How does a binder grip a surface where charged and nonpolar groups sit side by side? The site here, on a pyridoxamine 5'-phosphate oxidase family protein from Treponema, is a glutamate-rich helix and a neighbouring loop. Its carboxylates need water or polar partners, while the proline, alanine and phenylalanine among them offer nonpolar surface to cover.

The target sequence, possibly one domain of the protein, is: MAWTQEKALTYAEEAQSAILVTVTEGGLPEVRHVGGYGIVTSEKGAIFYLNTGKDSAKVAQIARNPSVSLIFQHGHQDGLKNVTLYGKARLAAEEERPEAEAAIHKRRPQAVFDDTKVIVKVQVEKIKVLDFSEEVKVQEIKL

The binder is a nanobody that starts as: DVQLVESGGGLVQPGGSLRLSCAASESIFKGYSAAWYRQGPGEQRELVAVISSRGYPDYADSVKGRFTISRDNAKNMVYLLMSNLRPEDTAVYYCNRLGYKPWGQGTQVTVSS

The two are predicted to dock like this:
């Protein structure tokens, strides 16, 4: 059965961590694991929120180039599966914080939003699903 | 060990106002979202208002424009100012910070003509 947007976003929300890809000043991709995130879905689309250090390289890179991708993969599972989200990142505004903090807290109840942290908002533009157990193994969902 | 104590409830006529207070015995609100919830008879506890770690509020549609959430981290307090109360606002009201499992006993609000 083909993956829906809802199934793909649930898969991403249930992963223990994600790999975030940003673009460096020199145009190279840079990657790292991130775990302090939450996902919001609505009729307005899908949003990935990340609690992260305000002085981190990823935050500086996003400020210069908002293009990002995120790949989610569960550990052991039937066949090879993953979900990739593509979108544009920026810092969450203050009025977005109630939503962002709740979404992150849903996954990480003890996350602390102190003054060493910022919240990165990624507006998801495309979802790619790889699932070798399906007849159509690669699916793309444009938002 | 940390206790949450809700207070300020009571019986009030439709259109009236109440101010609820939430006191914590220790500092548990700083760095977290805090919220007010309510639970009517036979209902599930539902979110009424949330205030972010930075003090930005958001509200359930049913109370927007009538209720105001606020916080005072130095005093370990969260407040809910309720105005233009309606019979459907009748419930036990609870405060908490997001991610904290223990609950207080709540404070009863009854709006009745």
């Amino acid at each position: 059965m083909a993956w829906t947007q809802e199934k793909a976003l649930t898969y991403a929300e249930e992963a223990q961590s994600a790999i975030l890809v940003t673009v460096t000043e020199g145009g190279l991709p840079e990657v790292r694991h991130v775990g302090g995130y939450g996902i919001v879905t609505s009729e307005k689309g899908a949003i990935f929120y990340l609690n992260t250090g305000k002085d981190s390289a990823k935050v500086a890179q996003i400020a210069r180039n908002p293009s990002v991708s995120l790949i989610f993969q569960h550990g052991h599972q039937d066949g090879l599966k993953n979900v990739t989200l593509y979108g544009k990142a920026r810092l969450a505004a203050e009025e977005e914080r109630p939503e962002a903090e709740a979404a992150i807290h849903k996954r990480r109840p003890q996350a602390v939003f102190d003054d060493t942290k910022v919240i990165v908002k990624v507006q998801v533009e495309k979802i790619k699903v790889l699932d070798f157990s399906e007849e159509v193994k690669v699916q793309e969902i444009k938002l | 060990d940390v206790q949450l104590v809700e207070s300020g409830g009571g019986l009030v006529q439709p259109g009236g106002s109440l101010r609820l207070s939430c006191a914590a015995s220790e500092s548990i609100f700083k760095g977290y979202s805090a919220a007010w919830y309510r639970q009517g008879p036979g209902e599930q506890r539902e979110l009424v208002a949330v205030i972010s770690s930075r003090g930005y509020p958001d509200y359930a549609d049913s109370v927007k424009g009538r209720f105001t959430i606020s916080r005072d981290n130095a005093k370990n307090m969260v407040y809910l100012l309720m105005s233009n109360l309606r019979p459907e606002d009748t419930a036990v009201y609870y405060c908490n910070r997001l991610g904290y499992k223990p609950w207080g006993q709540g404070t009863q609000v009854t709006v009745s003509s």

Numbering runs sequentially along each chain and follows no antibody scheme. Nothing here is measured: the structures are predicted, and each outcome comes from comparing modelled interfaces.

At the start, the binder's CDR2 lies along the target's helix from E94 to P98, CDR1 reaches the target's E101, V112 and F113, and CDR3 meets its A102, H105 and Q110. Each round makes mutations in the best binder so far, called the baseline.

What happens with Y32->Q in CDR1 and R97->T in CDR3? Computed binding goes down. The binder's Y32 rests against the target's V112, whereas glutamine hydrogen-bonds to the target's H105 and A111 backbone. Threonine loses the arginine's hydrogen bond to the target's Q110, and the binder's G99 backbone lets go of Q110 too. The new bonds apparently do not repay these losses.

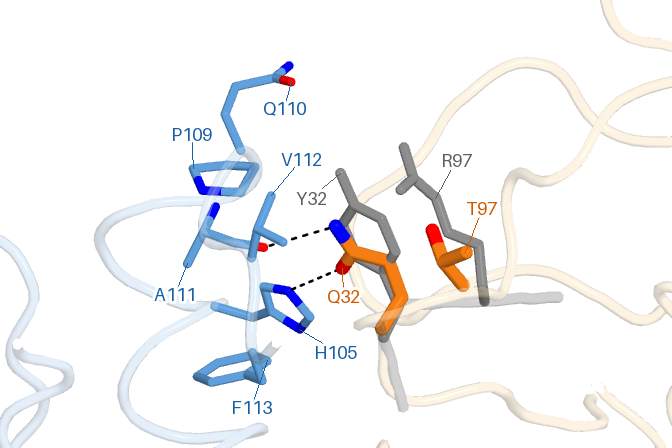
Y32->Q and R97->T near the target's H105, Q110, A111 and V112, with old side chains gray, new ones orange and target residues blue. Only one of the repeated predictions is pictured each time, with dashes for its possible hydrogen bonds; the text counts only contacts that most of the models share.

How does the binder fare with S52->E and R54->Q, both in CDR2? It is far less likely to bind, by the model, which finds no reliable placement for it. In the baseline, S52 sits against the target's R97 and P98, and R54 forms a salt bridge with the target's E94. Removing a positive charge while adding a negative one plausibly suits this acidic helix poorly.

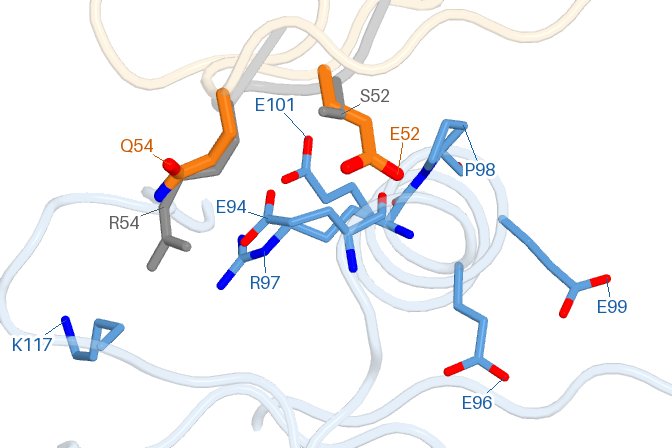
S52->E and R54->Q, laid onto the earlier pose, near the target's E94, R97 and P98.

What follows from D58->I in CDR2 and L98->P in CDR3? Computed binding falls steeply, and the pose becomes uncertain. The binder's D58 touches the target's P98, while its L98 covers the target's A102 and H105. Proline shortens that nonpolar reach and constrains the backbone, which could disturb CDR3, though the isoleucine may also contribute.

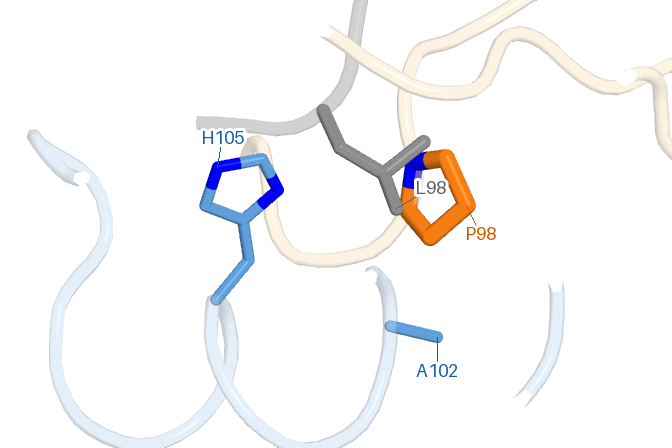
L98->P beside the target's A102 and H105.

What do S52->A and D58->W do in CDR2? Computed binding rises sharply, and this design becomes the baseline. Alanine keeps the serine's contact with the target's P98 but not with its R97. Where aspartate reaches only P98, tryptophan spreads across the target's P98, E99 and A102. Its broad ring probably suits this partly nonpolar patch, and it removes a negative charge near the glutamates, but the two mutations are not tested apart.

The pose also shifts. In the binder's framework, Y37 now leans on and hydrogen-bonds to the target's H105, and L47 meets the target's A102. The binder gives up backbone hydrogen bonds between its G31 and the target's F113 and between its S53 and the target's E101. Its Y32 moves from the target's V112 to F113 and D114, and its R54 still touches E94, though without the salt bridge.

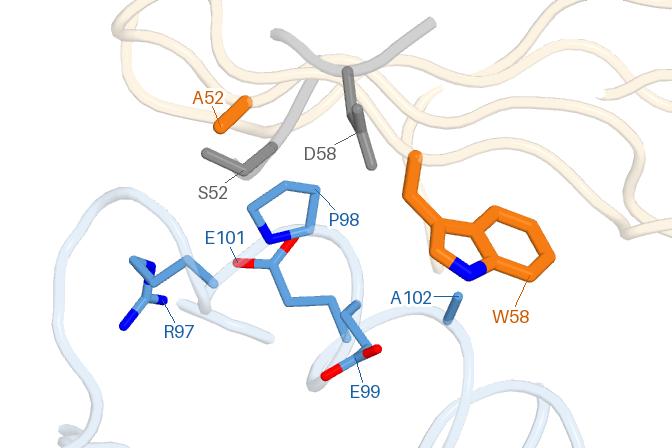
S52->A and D58->W near the target's R97, P98, E99 and A102.

Where do Y32->K in CDR1 and Y56->N in CDR2 lead? The model makes this binder less likely to bind. Lysine only grazes the target's F113 and D114, where the tyrosine sits firmly. Asparagine keeps the target's E95 and P98 but loses E94, which Y56 also covers. Thinner contact at either position could explain the decline.

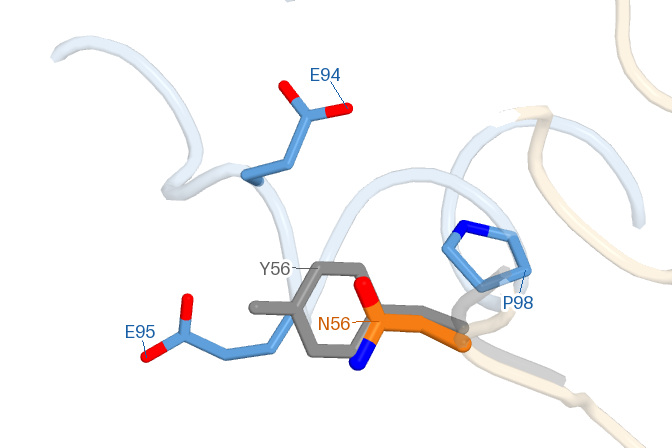
Y56->N beside the target's E94, E95 and P98.

What is the effect of Y56->M and W58->R in CDR2? Computed binding drops a long way, with no dependable pose. The baseline's two aromatic rings share the target's P98 and together cover the helix from E94 to A102. Arginine might seem a match for the target's E99, but flexible chains are probably poor substitutes for flat rings against a proline.

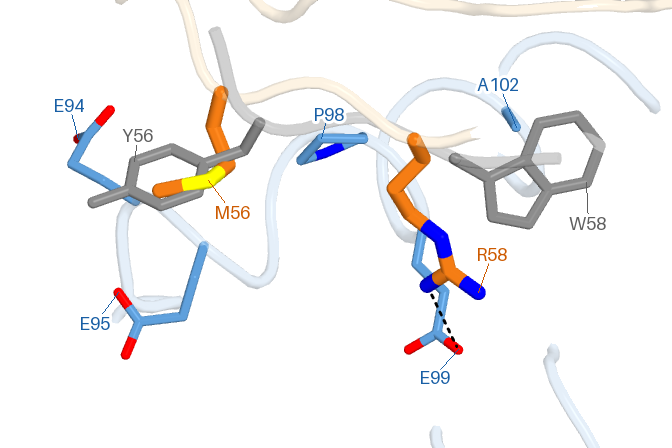
Y56->M and W58->R near the target's E94, E95, P98, E99 and A102.

How about A52->L with R54->S, again in CDR2? By the model, binding becomes much less likely, and the binder has no settled position. Its A52 lies against the target's P98, so leucine may be too large there, while serine gives up the long, positive side chain that reaches the target's E94. As in the earlier pairing of S52->E and R54->Q, crowding and lost charge cannot be separated.

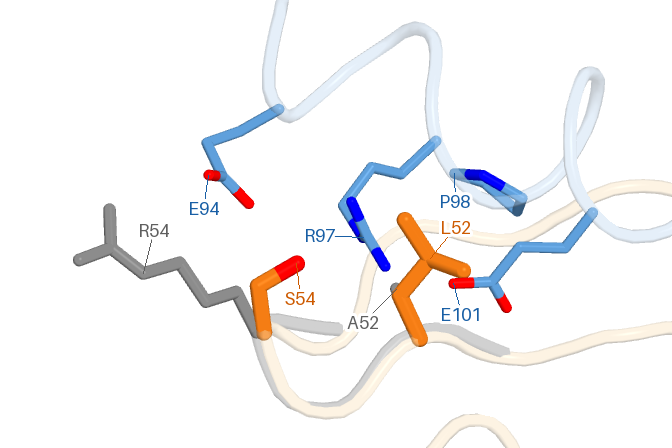
A52->L and R54->S, laid onto the earlier pose, near the target's E94 and P98.

What comes of Y32->T and S33->N in CDR1? Computed binding goes down heavily, and the model cannot place the binder with confidence. Threonine takes away the ring that meets the target's F113 and D114. The binder's S33 hydrogen-bonds to the target's E101, and although asparagine can also donate a hydrogen bond, its longer reach may not fit.

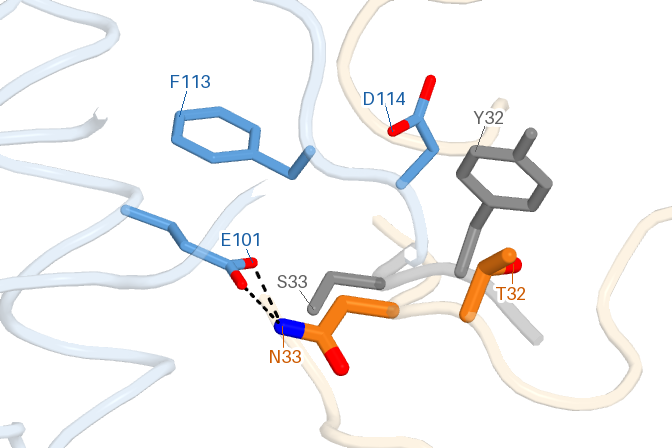
Y32->T and S33->N near the target's E101, F113 and D114.

How do W58->I in CDR2 and L98->P in CDR3 play out? The design is far less likely to bind, by the model, and its orientation is unresolved. Isoleucine is nonpolar but offers less surface than tryptophan to the target's P98, E99 and A102. In this baseline the binder's L98 nestles among the target's E101, H105 and F113, so both ends of the helical contact are probably disturbed.

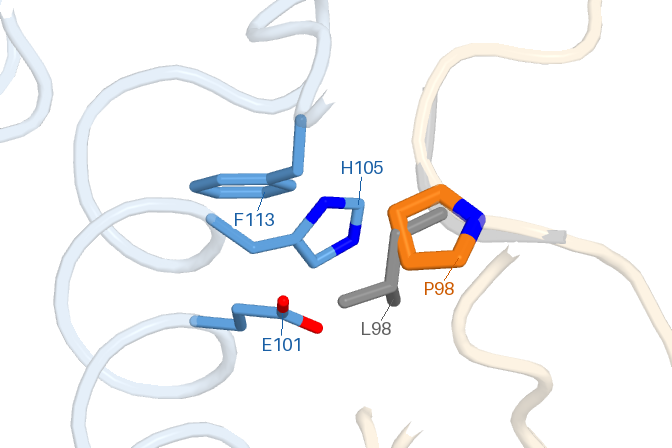
L98->P, laid onto the earlier pose, near the target's E101, H105 and F113.

What if S33->G in CDR1 accompanies Y56->S in CDR2? A large fall in computed binding follows, leaving no trustworthy pose. Glycine has no hydroxyl to offer the target's E101, and serine cannot span the target's E94, E95 and P98 as tyrosine does. Both side chains shrink, so lost contact is a likelier cause than crowding.

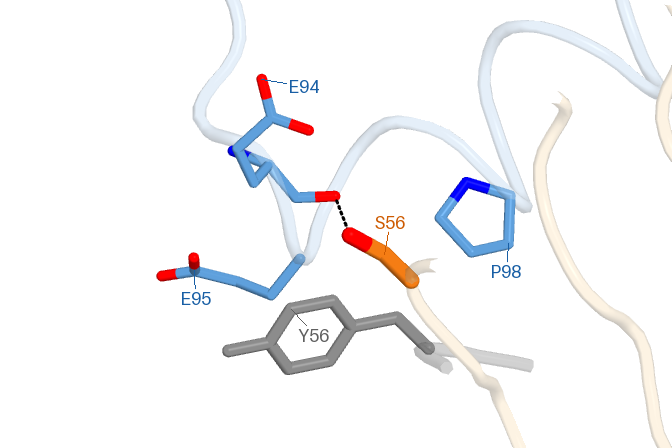
Y56->S beside the target's E94, E95 and P98.

What results from S33->K in CDR1 and V50->A in CDR2? The model rates binding much less likely and offers no firm arrangement. Lysine could in principle pair with the target's E101, but it may be too long for the space that serine occupies. Alanine also trims the binder's V50, part of the nonpolar cover over the target's P98.

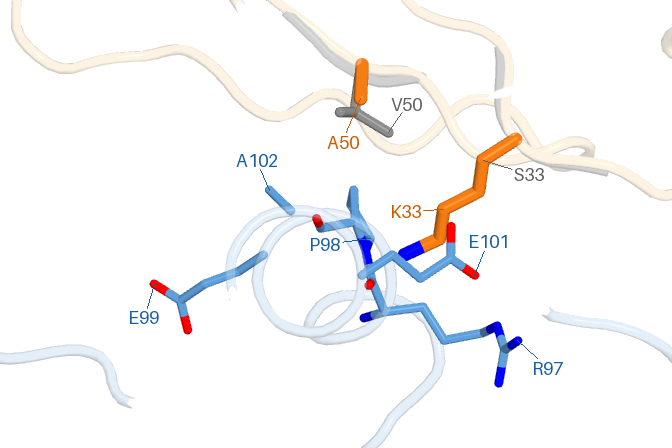
S33->K and V50->A, laid onto the earlier pose, near the target's P98 and E101.

How does the model respond to S33->Q in CDR1 with Y56->V in CDR2? Computed binding is much lower, and the docking is in doubt. Glutamine stays polar but extends well beyond the serine hydroxyl that meets the target's E101. Valine stays nonpolar but lacks the ring that lies along the target's E94, E95 and P98. Shape may matter as much as polarity.

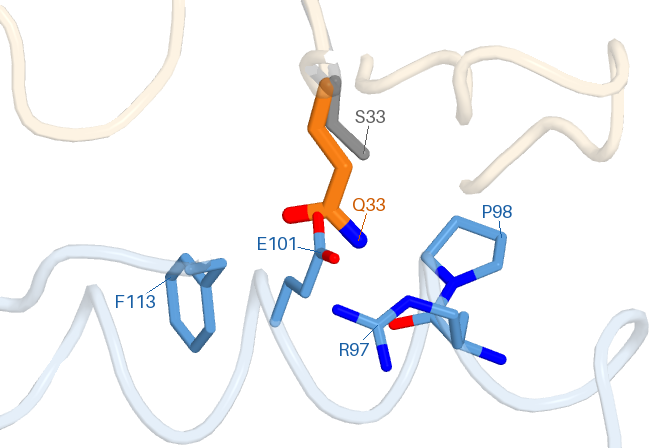
S33->Q, laid onto the earlier pose, near the target's P98, E101 and F113.

What do A52->S and R54->K bring to CDR2? Computed binding goes up, and the baseline takes on both mutations. Position 52 returns to its original serine, which only brushes the target's P98, less than alanine does. Lysine keeps the arginine's contact with the target's E94 and adds a salt bridge to it. That charge pair is a plausible source of the gain, although the serine could contribute as well.

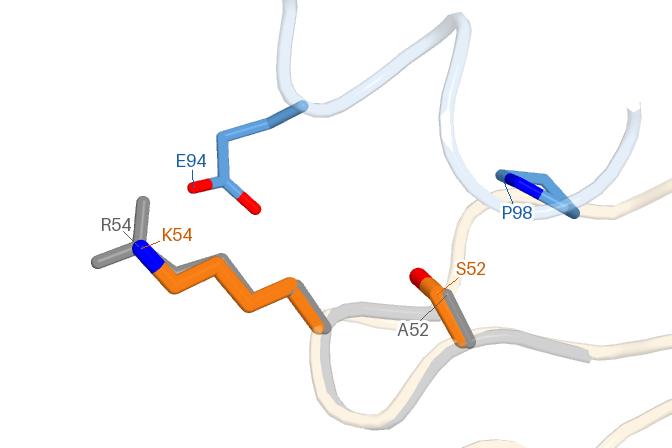
A52->S and R54->K near the target's E94 and P98.

What difference do K54->R and Y56->F make in CDR2? Computed binding stays about level, so the baseline keeps K54 and Y56. Arginine touches the target's E94 without the salt bridge, which cautions against crediting that bridge alone for the previous gain. Phenylalanine covers the target's E94, E95 and P98 just as tyrosine does, suggesting that the ring matters more than its hydroxyl.

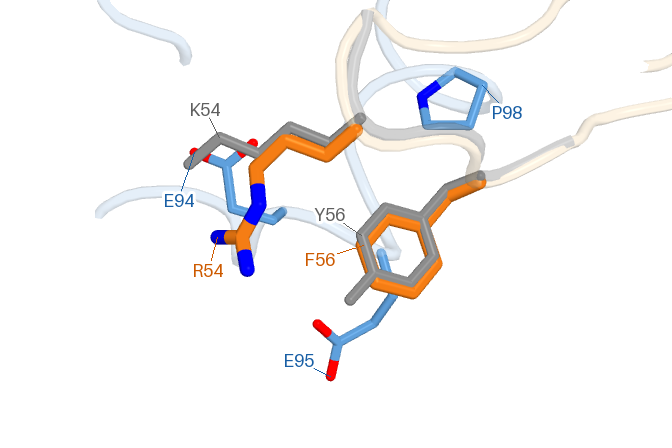
K54->R and Y56->F near the target's E94, E95 and P98.

What happens when S33->Y in CDR1 joins G99->L in CDR3? The binder becomes far less likely to bind, by the model, and no convincing pose emerges. Tyrosine carries its hydroxyl much farther out than the serine that bonds to the target's E101. The binder's G99 skims the target's H105, P109, Q110 and A111, where leucine may lack room or restrict the loop.

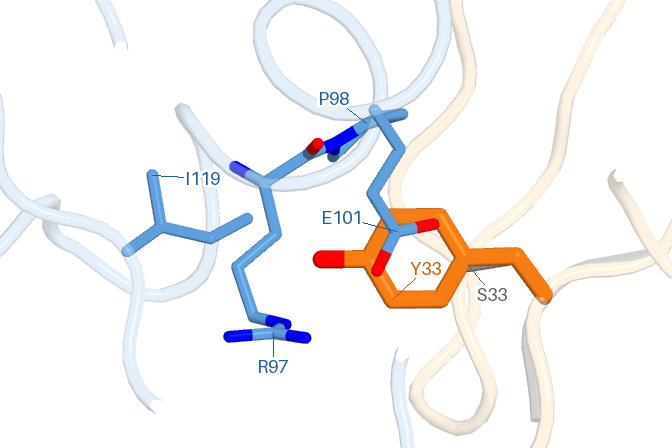
S33->Y, laid onto the earlier pose, near the target's R97, P98 and E101.

How do Y32->V in CDR1 and K101->G in CDR3 turn out? The design is about as likely to bind as before, by the model, and the baseline stands. Valine keeps only a light touch on the target's F113 and none on D114, while neither lysine nor glycine at the binder's position 101 makes lasting contact. The ring at 32 thus seems dispensable, so the earlier declines involving it may owe more to the accompanying mutations or to polar replacements.

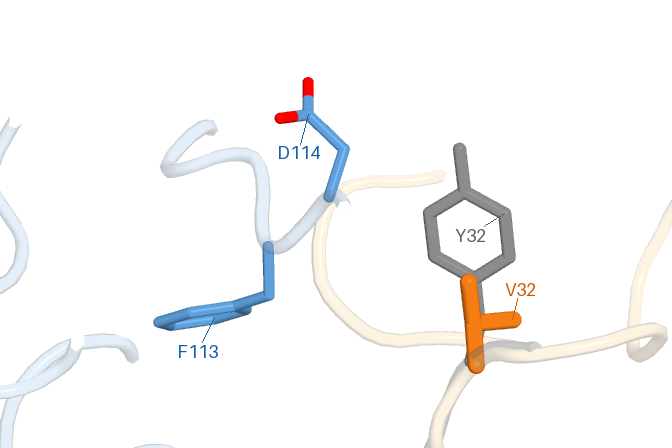
Y32->V beside the target's F113 and D114.

What is the outcome of S33->M in CDR1 and G99->E in CDR3? Computed binding sinks far below the baseline, and the model cannot settle on a complex. Methionine cannot replace the serine's hydrogen bond to the target's E101. Glutamate in place of the binder's glycine adds bulk beside the target's P109, Q110 and A111, and negative charge near an acidic site. Either could be responsible.

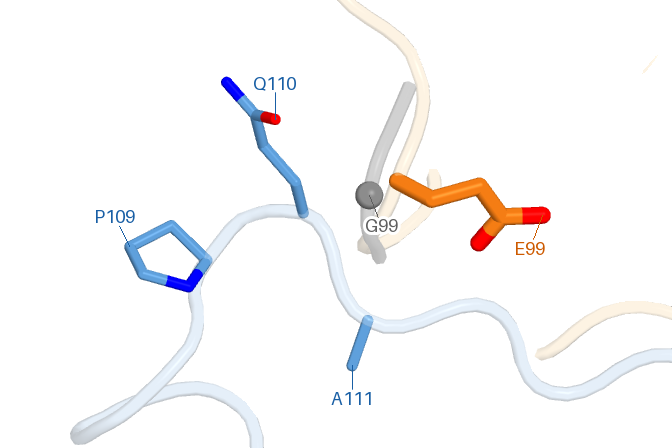
G99->E beside the target's P109, Q110 and A111.

The best design overall is the baseline set by A52->S and R54->K. It differs from the start only by R54->K and D58->W, has a confidently modelled interface and is predicted to bind far better. Because position 52 ends where it began, the alanine is not needed for that advantage.

Its sequence is: DVQLVESGGGLVQPGGSLRLSCAASESIFKGYSAAWYRQGPGEQRELVAVISSKGYPWYADSVKGRFTISRDNAKNMVYLLMSNLRPEDTAVYYCNRLGYKPWGQGTQVTVSS

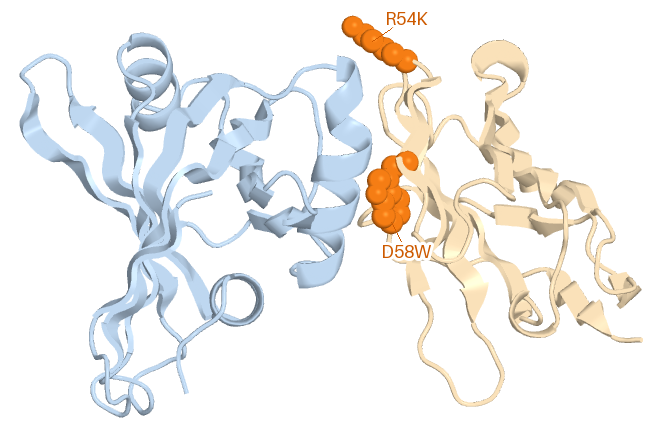
The whole final complex, with the target pale blue, the binder pale orange and side chains that differ from the start as orange spheres.

For this target, the predictions favor broad cover of the helix around its P98 and A102. On the binder, that means tryptophan at 58 and an aromatic ring, tyrosine or phenylalanine, at 56, supported by V50 and L47. They favor a small residue at 52 and a positive one at 54, lysine or arginine, facing the target's E94. The binder's S33 supplies a short hydrogen-bond donor to the target's E101, its Y37 and L98 meet the target's H105, and its G99 stays compact beside the target's loop. Binder positions 32 and 101 appear more forgiving.

The predictions disfavor replacing S33, enlarging 52 or 99, removing the charge at 54 or the rings at 56 and 58, and putting proline at 98. Every such mutation is tested alongside another, so these cautions rest on recurring patterns, with S33 the most often repeated.